# An antibody Fv against a RelE-family toxin

The binder covers a mostly helical surface of a RelE-family toxin from a Flavobacteriales toxin-antitoxin system. Tyrosine, leucine and methionine side chains lie on this face alongside polar and charged residues.

Target sequence: MWKLEWTPEAEMQYYDILSYWTNHNKSNSYSMKIMNEVEKSEDLLIYNPFIGQEHYLSTPYFKIRSLLVLKNFSIIYRITEKIEILSFWDNRNDPTKLERLTL

Starting Fv: VH: QVQLQQSGPDVVRPGVSVKISCKGSGYTFTNYHMHWVKQSHAKSLEWIGVISPKYDIIKYNQKFKGKAAITVDKSSSTAYLELARLTSEDSAIYYCASGKTAGDMEYWGQGTSVTVSS VL: DIVLTQSPATLSVTPGDSVSLSCRASQTVDDNLHWYQQKSHESPRLLIKYATTRVSGIPSRFSGSGSGTDFTLSINSVETEDFGMYFCQQSDDFPYTFGAGTKLELK

Co-folded model of the target and the binder:
């Protein structure tokens, strides 16, 4: 079983998404659904971290993978001696904001 | 070892409130979701609600809104279920249950029997 | 609310028999279905999460299958410690709900 860790930025992004949808919907039902799917995805990654697709921001020196969550979100991560979650991303956001991960 | 230790049984009169505690140990309390489940005389299980301490999220079964209040004390790793204005229909065993994912309930307390009698 | 219908209500078997317990949801719950065992005077015990994933420490004779609306818990070669109640629970939509249970008992 692989170790899995979230960066502080990824964890903040995740919390912000949960808070946004709770406030937007006046209900935490969708946020709880997001949470369930993220937790299921973490379990899949711990078992096999190579199930995600190589992300277009990958370079020869910095490989990034992406795993889709509920069609509209992605877990952006890399594999070293552990699985490191770099971002929890709303796929409808401006993709140029995600490019910071490679700078 | 994960353990959920609940407070002892309560026998109370109708109209009184009761507060059940559930102390978690052997895991990082805030990384797990805490559910409360009622088991009535027919062995049926009813989900009361869930609290996610890390994200300050709480969700109730609408059937129990106004009846049940779920709280946590993070410093003591303890969850609480308060049941208000008890009637004989509230007599049941109440379980706390903890899970890493918000959907499943992997670890269960021993249950707390609440008996409402006149 | 999503209704989970378990069948049969009671299943009488001899140790060594293989059995299947059914859980049907009133609408799709995808794979968000979980199976619990409850023995007399004990708390429920999670066996299978998300339709097919056996929880650590659960014997391999237990397996889960299905998705959507129709789910099955299979017990290959029932042992005497397996007798008790079995419940399914969905986590697809609020409120979370349980089935009424299947009692597995000695024939």

Structures and binding outcomes alike come from computer predictions of the interface, with nothing measured. Numbering is sequential along each chain. Binder residues carry VH or VL, and residues without a prefix belong to the target. Each design is made from and compared with the template, the leading sequence at that point.

## CDR-H3 and the contacts at N28 and K40

Design 1 combines VH I58S, VH T101Q, VH G103L and VL Y50R. In the template, the backbones of VH I58 and VH G103 hydrogen-bond to N28 and N36 respectively, VH T101 rests against E39, and VL Y50 against K40. The set is predicted to weaken binding, and no reliable pose emerges. An arginine beside K40 could be repelled, but no mutation is isolated.

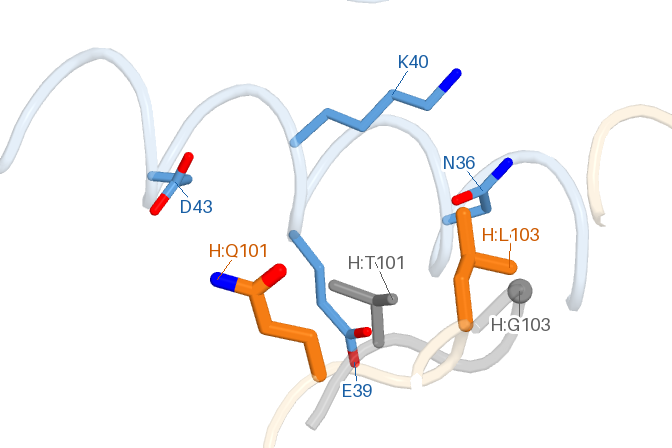
VH T101Q and VH G103L near N36, E39, K40 and D43, with old side chains in gray, new ones in orange and target residues in blue. These views use one predicted model apiece and draw its polar contacts as dashes; only those that persist from model to model count as bonds in the text.

Design 2 pairs VH I58V, at the backbone contact with N28, with VL N32T, which replaces a hydrogen-bond partner of K40. It underperforms in silico, and its placement is uncertain. Valine keeps the backbone groups, whereas the shorter threonine may fail to reach K40, although either could be responsible.

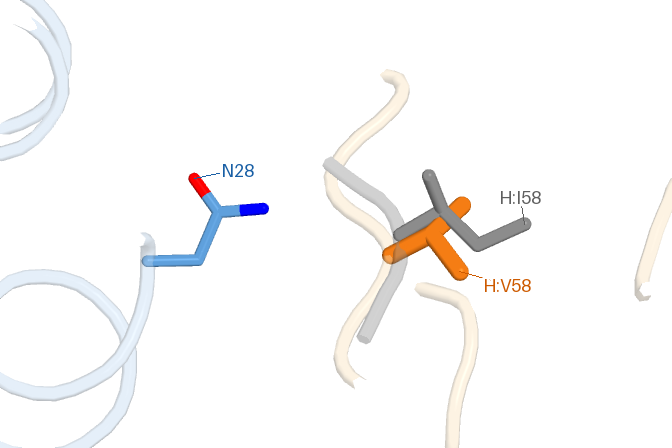
VH I58V beside N28.

## The aromatic contacts and CDR-H2

Design 3 carries VH Y55D alone, replacing a CDR-H2 ring that lies against Y14, Y15, L18 and M35. This is predicted to diminish binding sharply. No dependable pose results, but a short, charged carboxylate is probably a poor substitute for a ring covering this hydrophobic patch.

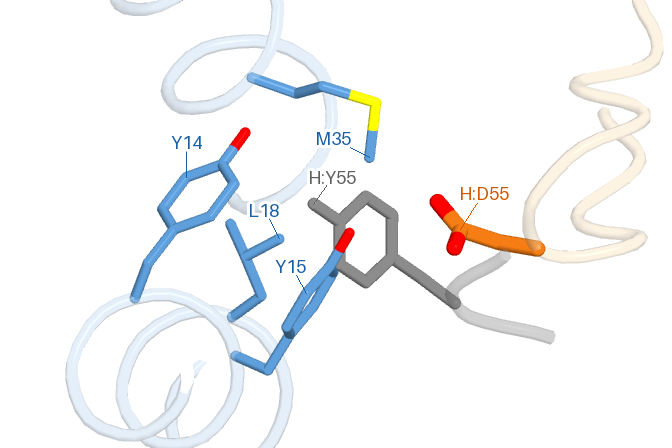
VH Y55D with Y14, Y15, L18 and M35.

In design 4, VL Y96W replaces a CDR-L3 tyrosine that hydrogen-bonds to N36. The variant underperforms in silico and cannot be placed with confidence. Tryptophan lacks the hydroxyl, and its larger ring may fit poorly here.

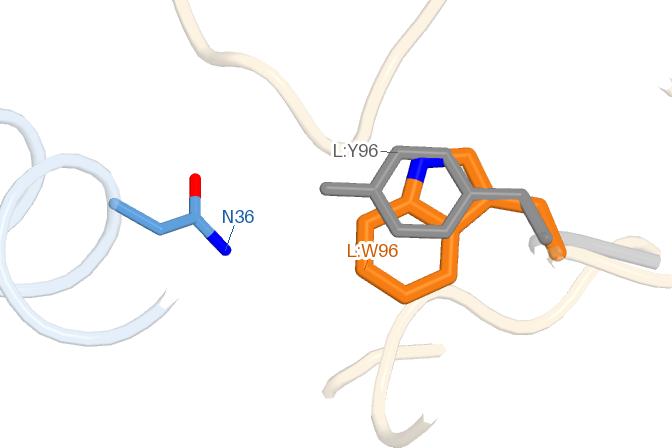
VL Y96W beside N36.

Design 5 introduces VH H33I, VH Y55R, VH K59R and VL D31P. VH H33 touches M35 and hydrogen-bonds to E39, VH Y55 covers the hydrophobic patch, VH K59 touches N28 and hydrogen-bonds to S29, and VL D31 forms a salt bridge with K40. Together the mutations are predicted to weaken binding, leaving the pose unresolved. Lost polar partners and a charge on the patch are both plausible causes.

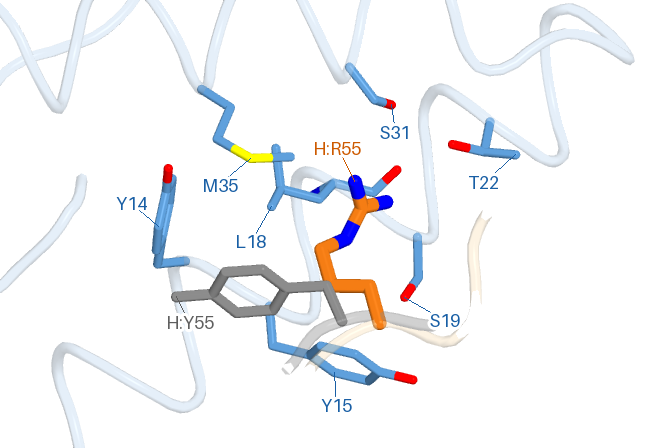
VH Y55R laid onto the template's pose, near Y14, Y15, L18 and M35.

Design 6 makes two conservative mutations, VH Y55F over the Y14 and Y15 patch and VH K59R at the contact with N28 and S29. The pair is predicted to diminish binding. The ring and the positive charge both survive, and without a trustworthy pose the contacts offer no explanation.

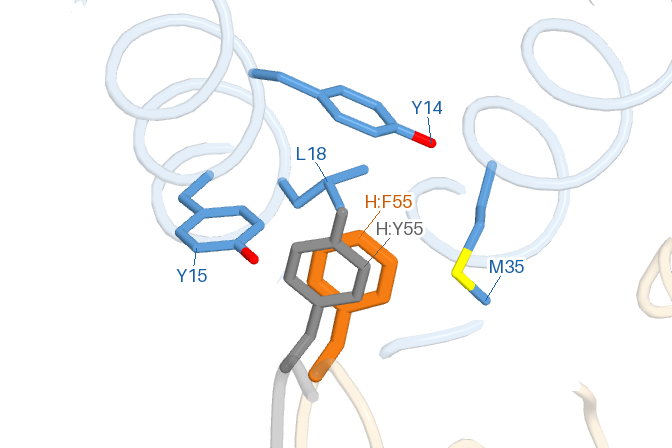
VH Y55F with Y14, Y15, L18 and M35.

## The M32 patch and the contacts at E39

Design 7 combines VH I57V, VH K59Y, VH A102F and VL F94R. VH I57 lies against N28 and M32, VH K59 contacts N28 and S29, the VH A102 backbone hydrogen-bonds to E39, and VL F94 covers S29 and M32. This design underperforms in silico, with no well-defined pose. Added bulk near E39 or a charge beside M32 may contribute.

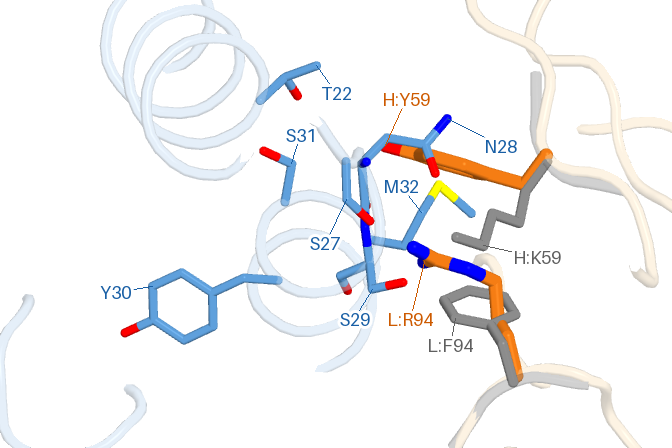
VH K59Y and VL F94R laid onto the template's pose, near N28, S29 and M32.

Design 8 makes the single mutation VH A102G, at the CDR-H3 backbone hydrogen bond to E39. It is predicted to strengthen binding and becomes the template. The glycine only grazes N36 and E39, and a salt bridge between VH K54 and E11 disappears, so the contacts do not explain the gain. Removing the methyl group may relieve crowding or let the loop bend more freely.

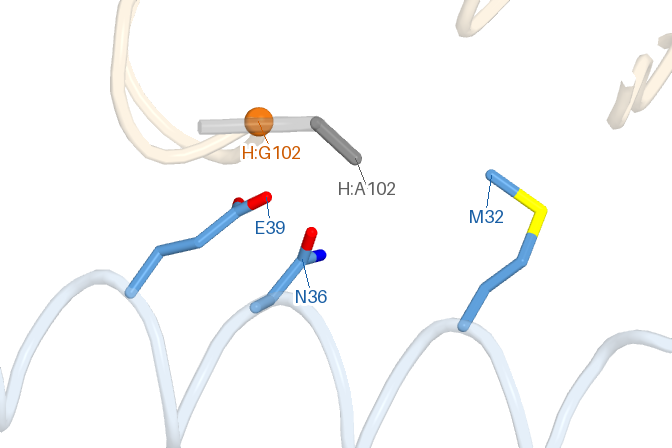
VH A102G with M32, N36 and E39.

Design 9 pairs VH I57L, at a residue touching N28 and M32, with VL F94T, at the ring covering S29 and M32. The combination is predicted to boost binding substantially, and both mutations are carried forward. Both new residues contact M32, and VL T94 also hydrogen-bonds to S29. Threonine may suit this boundary between polar and nonpolar surface, though its contribution cannot be separated from the leucine's.

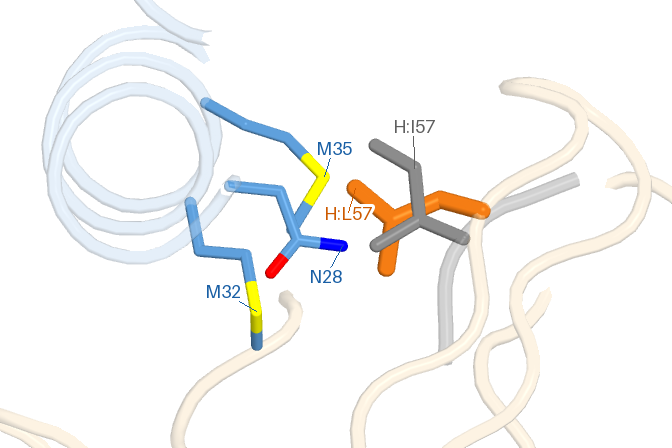
VH I57L with N28, M32 and M35.

In design 10, VH H33V replaces the CDR-H1 histidine that touches M35 and hydrogen-bonds to E39. It underperforms by a wide margin in silico and yields no credible pose. Valine, like the isoleucine in design 5, has no side-chain hydrogen-bond donor, which suggests that E39 needs a polar partner here.

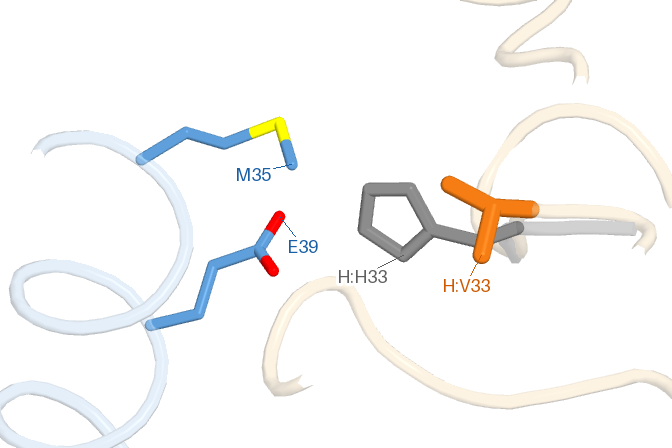
VH H33V laid onto the template's pose, beside M35 and E39.

Design 11 introduces VH Y55F, VH G103F, VH D104M and VL Y50V. In this template, VH Y55 covers its hydrophobic patch and also hydrogen-bonds to Y14 and E39. VH G103 brushes N36, VH D104 has no persistent target contact, and VL Y50 rests against K40. The design outperforms the template in silico and replaces it.

VH F55 retains Y14, Y15, L18 and M35 without the hydrogen bonds, VL V50 still touches K40, and VH M104 makes no lasting contact. VH F103 lies across M32, M35 and N36, with a backbone hydrogen bond to N36. Elsewhere, VH L57 gains M35 as VH H33 loses it, VH T101 shifts from E39 to D43, and VL N32 takes over from VL Y96 in hydrogen-bonding to N36. Fuller burial of the methionines is a plausible reason for the gain, but the credit belongs to the set. VH Y55F also appears in design 6, so its individual effect remains unknown.

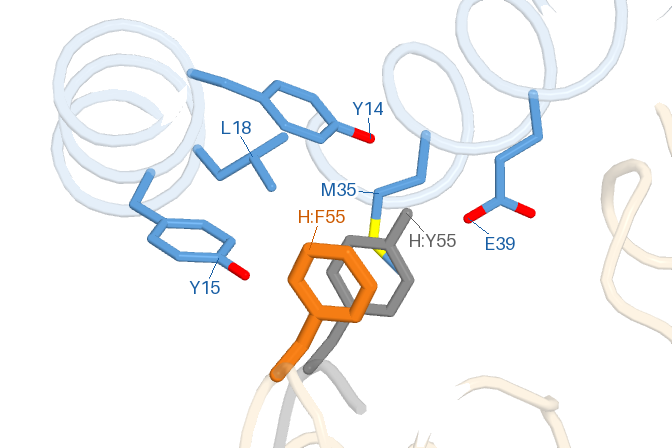
VH Y55F with Y14, Y15, L18, M35 and E39.

## The charged contacts of VL and CDR-H3

Design 12 combines VL D92W and VL T94Y in CDR-L3. VL D92 holds K33 through a salt bridge and a backbone hydrogen bond, while VL T94 touches M32. The pair is predicted to weaken binding markedly, and no reliable pose is found. Tryptophan cannot pair with the lysine's charge, and two large rings may crowd the loop.

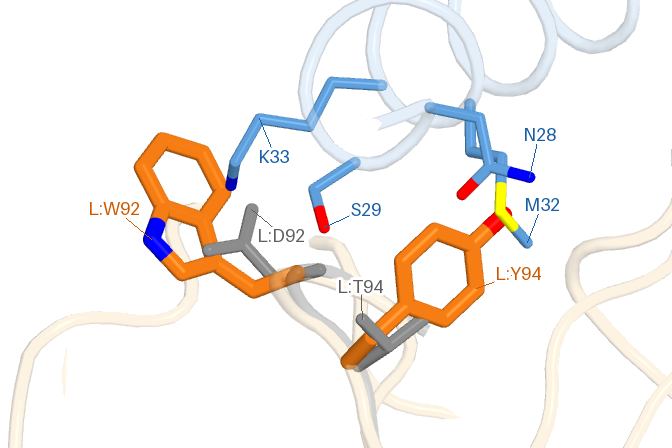
VL D92W and VL T94Y laid onto the template's pose, near N28, S29, M32 and K33.

Design 13 tests VH K100L, at a CDR-H3 lysine that has only marginal contact with E39. The mutation is predicted to diminish binding greatly, and the pose becomes uncertain. So light a contact does not account for the loss. The lysine may shape the loop or offset the nearby negative charge.

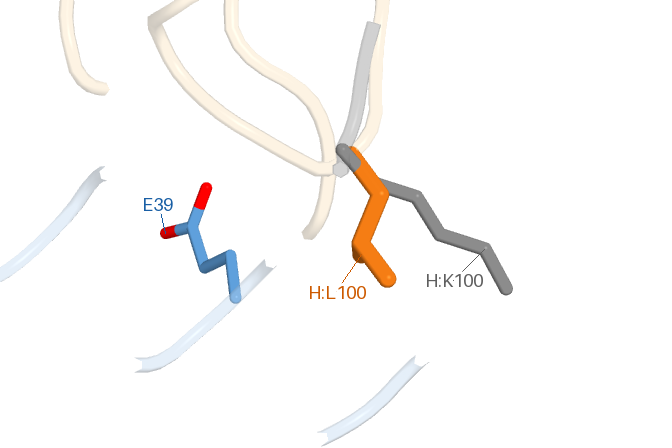
VH K100L laid onto the template's pose, near E39.

Design 14 carries VH I58D, VL D31S, VL K49R and VL D92Y. The VH I58 backbone hydrogen-bonds to N28. VL D31 pairs with K40 while sitting near the like-charged E37, framework residue VL K49 pairs with D43, and VL D92 with K33. In silico the design underperforms badly and has no dependable pose. Removing the acidic partners of both target lysines is a likely cause, though not an isolated one.

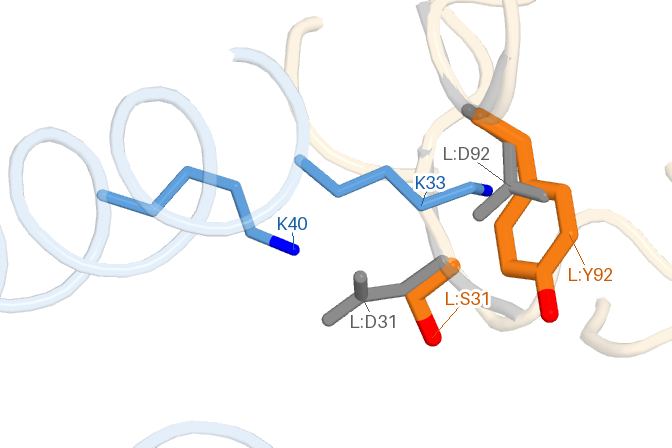
VL D92Y and VL D31S laid onto the template's pose, near K33 and K40.

## The CDR-H3 backbone beside E39

In design 15, VH G102E replaces the glycine whose backbone now hydrogen-bonds to E39. It is predicted to weaken binding severely, with no convincing placement on the target. Glutamate brings both bulk and a like charge toward E39. Together with the preference for glycine over alanine, this suggests little room for a side chain.

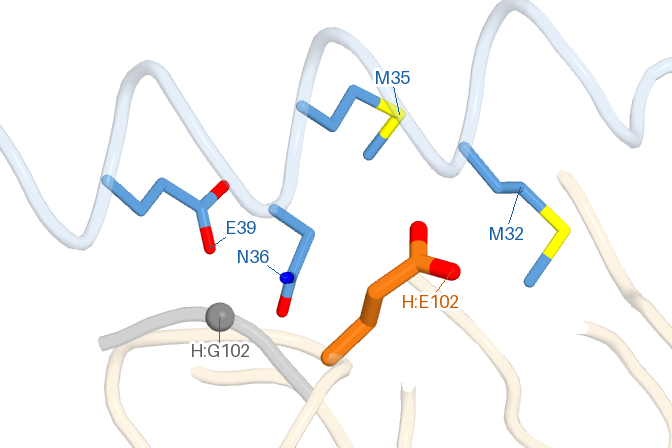
VH G102E laid onto the template's pose, near M32, M35, N36 and E39.

Design 16 makes VH T101P, at the threonine resting against D43. This design falls far short of the template in silico. The proline lies against M35 and E39, and contacts form between VH H33 and M35, VH V50 and M32, and VH K59 and N28. However, VH H33 loses E39 entirely, and the VH G102 backbone loses its hydrogen bond to it. Proline's rigid ring probably reshapes the loop, trading polar contacts for less useful packing.

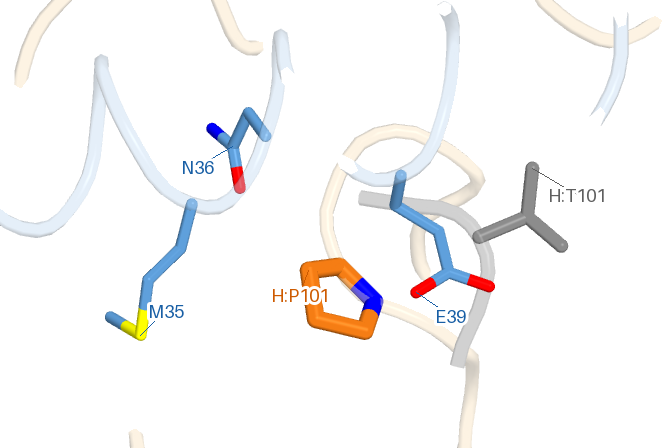
VH T101P with M35, N36 and E39, the template laid onto the new pose.

## The whole interface

Design 11 is the best overall, with a confidently modelled interface and much stronger predicted binding than the starting Fv. It carries VH Y55F, VH I57L, VH A102G, VH G103F, VH D104M, VL Y50V and VL F94T.

Final Fv: VH: QVQLQQSGPDVVRPGVSVKISCKGSGYTFTNYHMHWVKQSHAKSLEWIGVISPKFDLIKYNQKFKGKAAITVDKSSSTAYLELARLTSEDSAIYYCASGKTGFMMEYWGQGTSVTVSS VL: DIVLTQSPATLSVTPGDSVSLSCRASQTVDDNLHWYQQKSHESPRLLIKVATTRVSGIPSRFSGSGSGTDFTLSINSVETEDFGMYFCQQSDDTPYTFGAGTKLELK

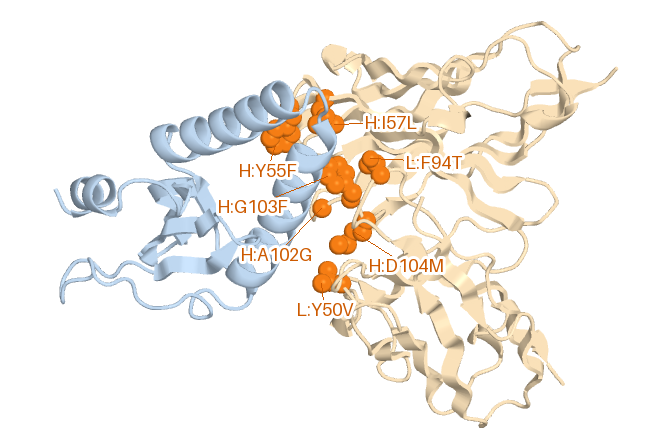
The final complex, with the target in pale blue, the binder in pale orange and side chains that differ from the start as orange spheres.

## What this target wants from a binder

The predictions favor a hydrophobic center, with an aromatic ring at VH 55 over Y14, Y15, L18 and M35. In the best design, VH L57 and VH F103 cover M32 and M35, while VL T94 and VL Y96 also touch M32. Most of these residues enter in combination, so their separate contributions are uncertain.

Around this center, the models favor matched polar partners. E39 takes hydrogen bonds from VH H33 and the backbone of VH G102, with VH K100 nearby. VL D92, VL D31 and VL K49 pair with K33, K40 and D43, respectively. VL N32 hydrogen-bonds to N36, E37 and K40, VH K59 to N28 and S29, and the VH I58 backbone to N28.

Single mutations give the clearest guidance on what to avoid: aspartate at VH 55, aliphatic replacements for VH H33 or VH K100, proline at VH 101, tryptophan at VL 96, and side-chain bulk or negative charge at VH 102. Combined mutations also argue, less directly, for keeping the VL aspartates that face K33 and K40.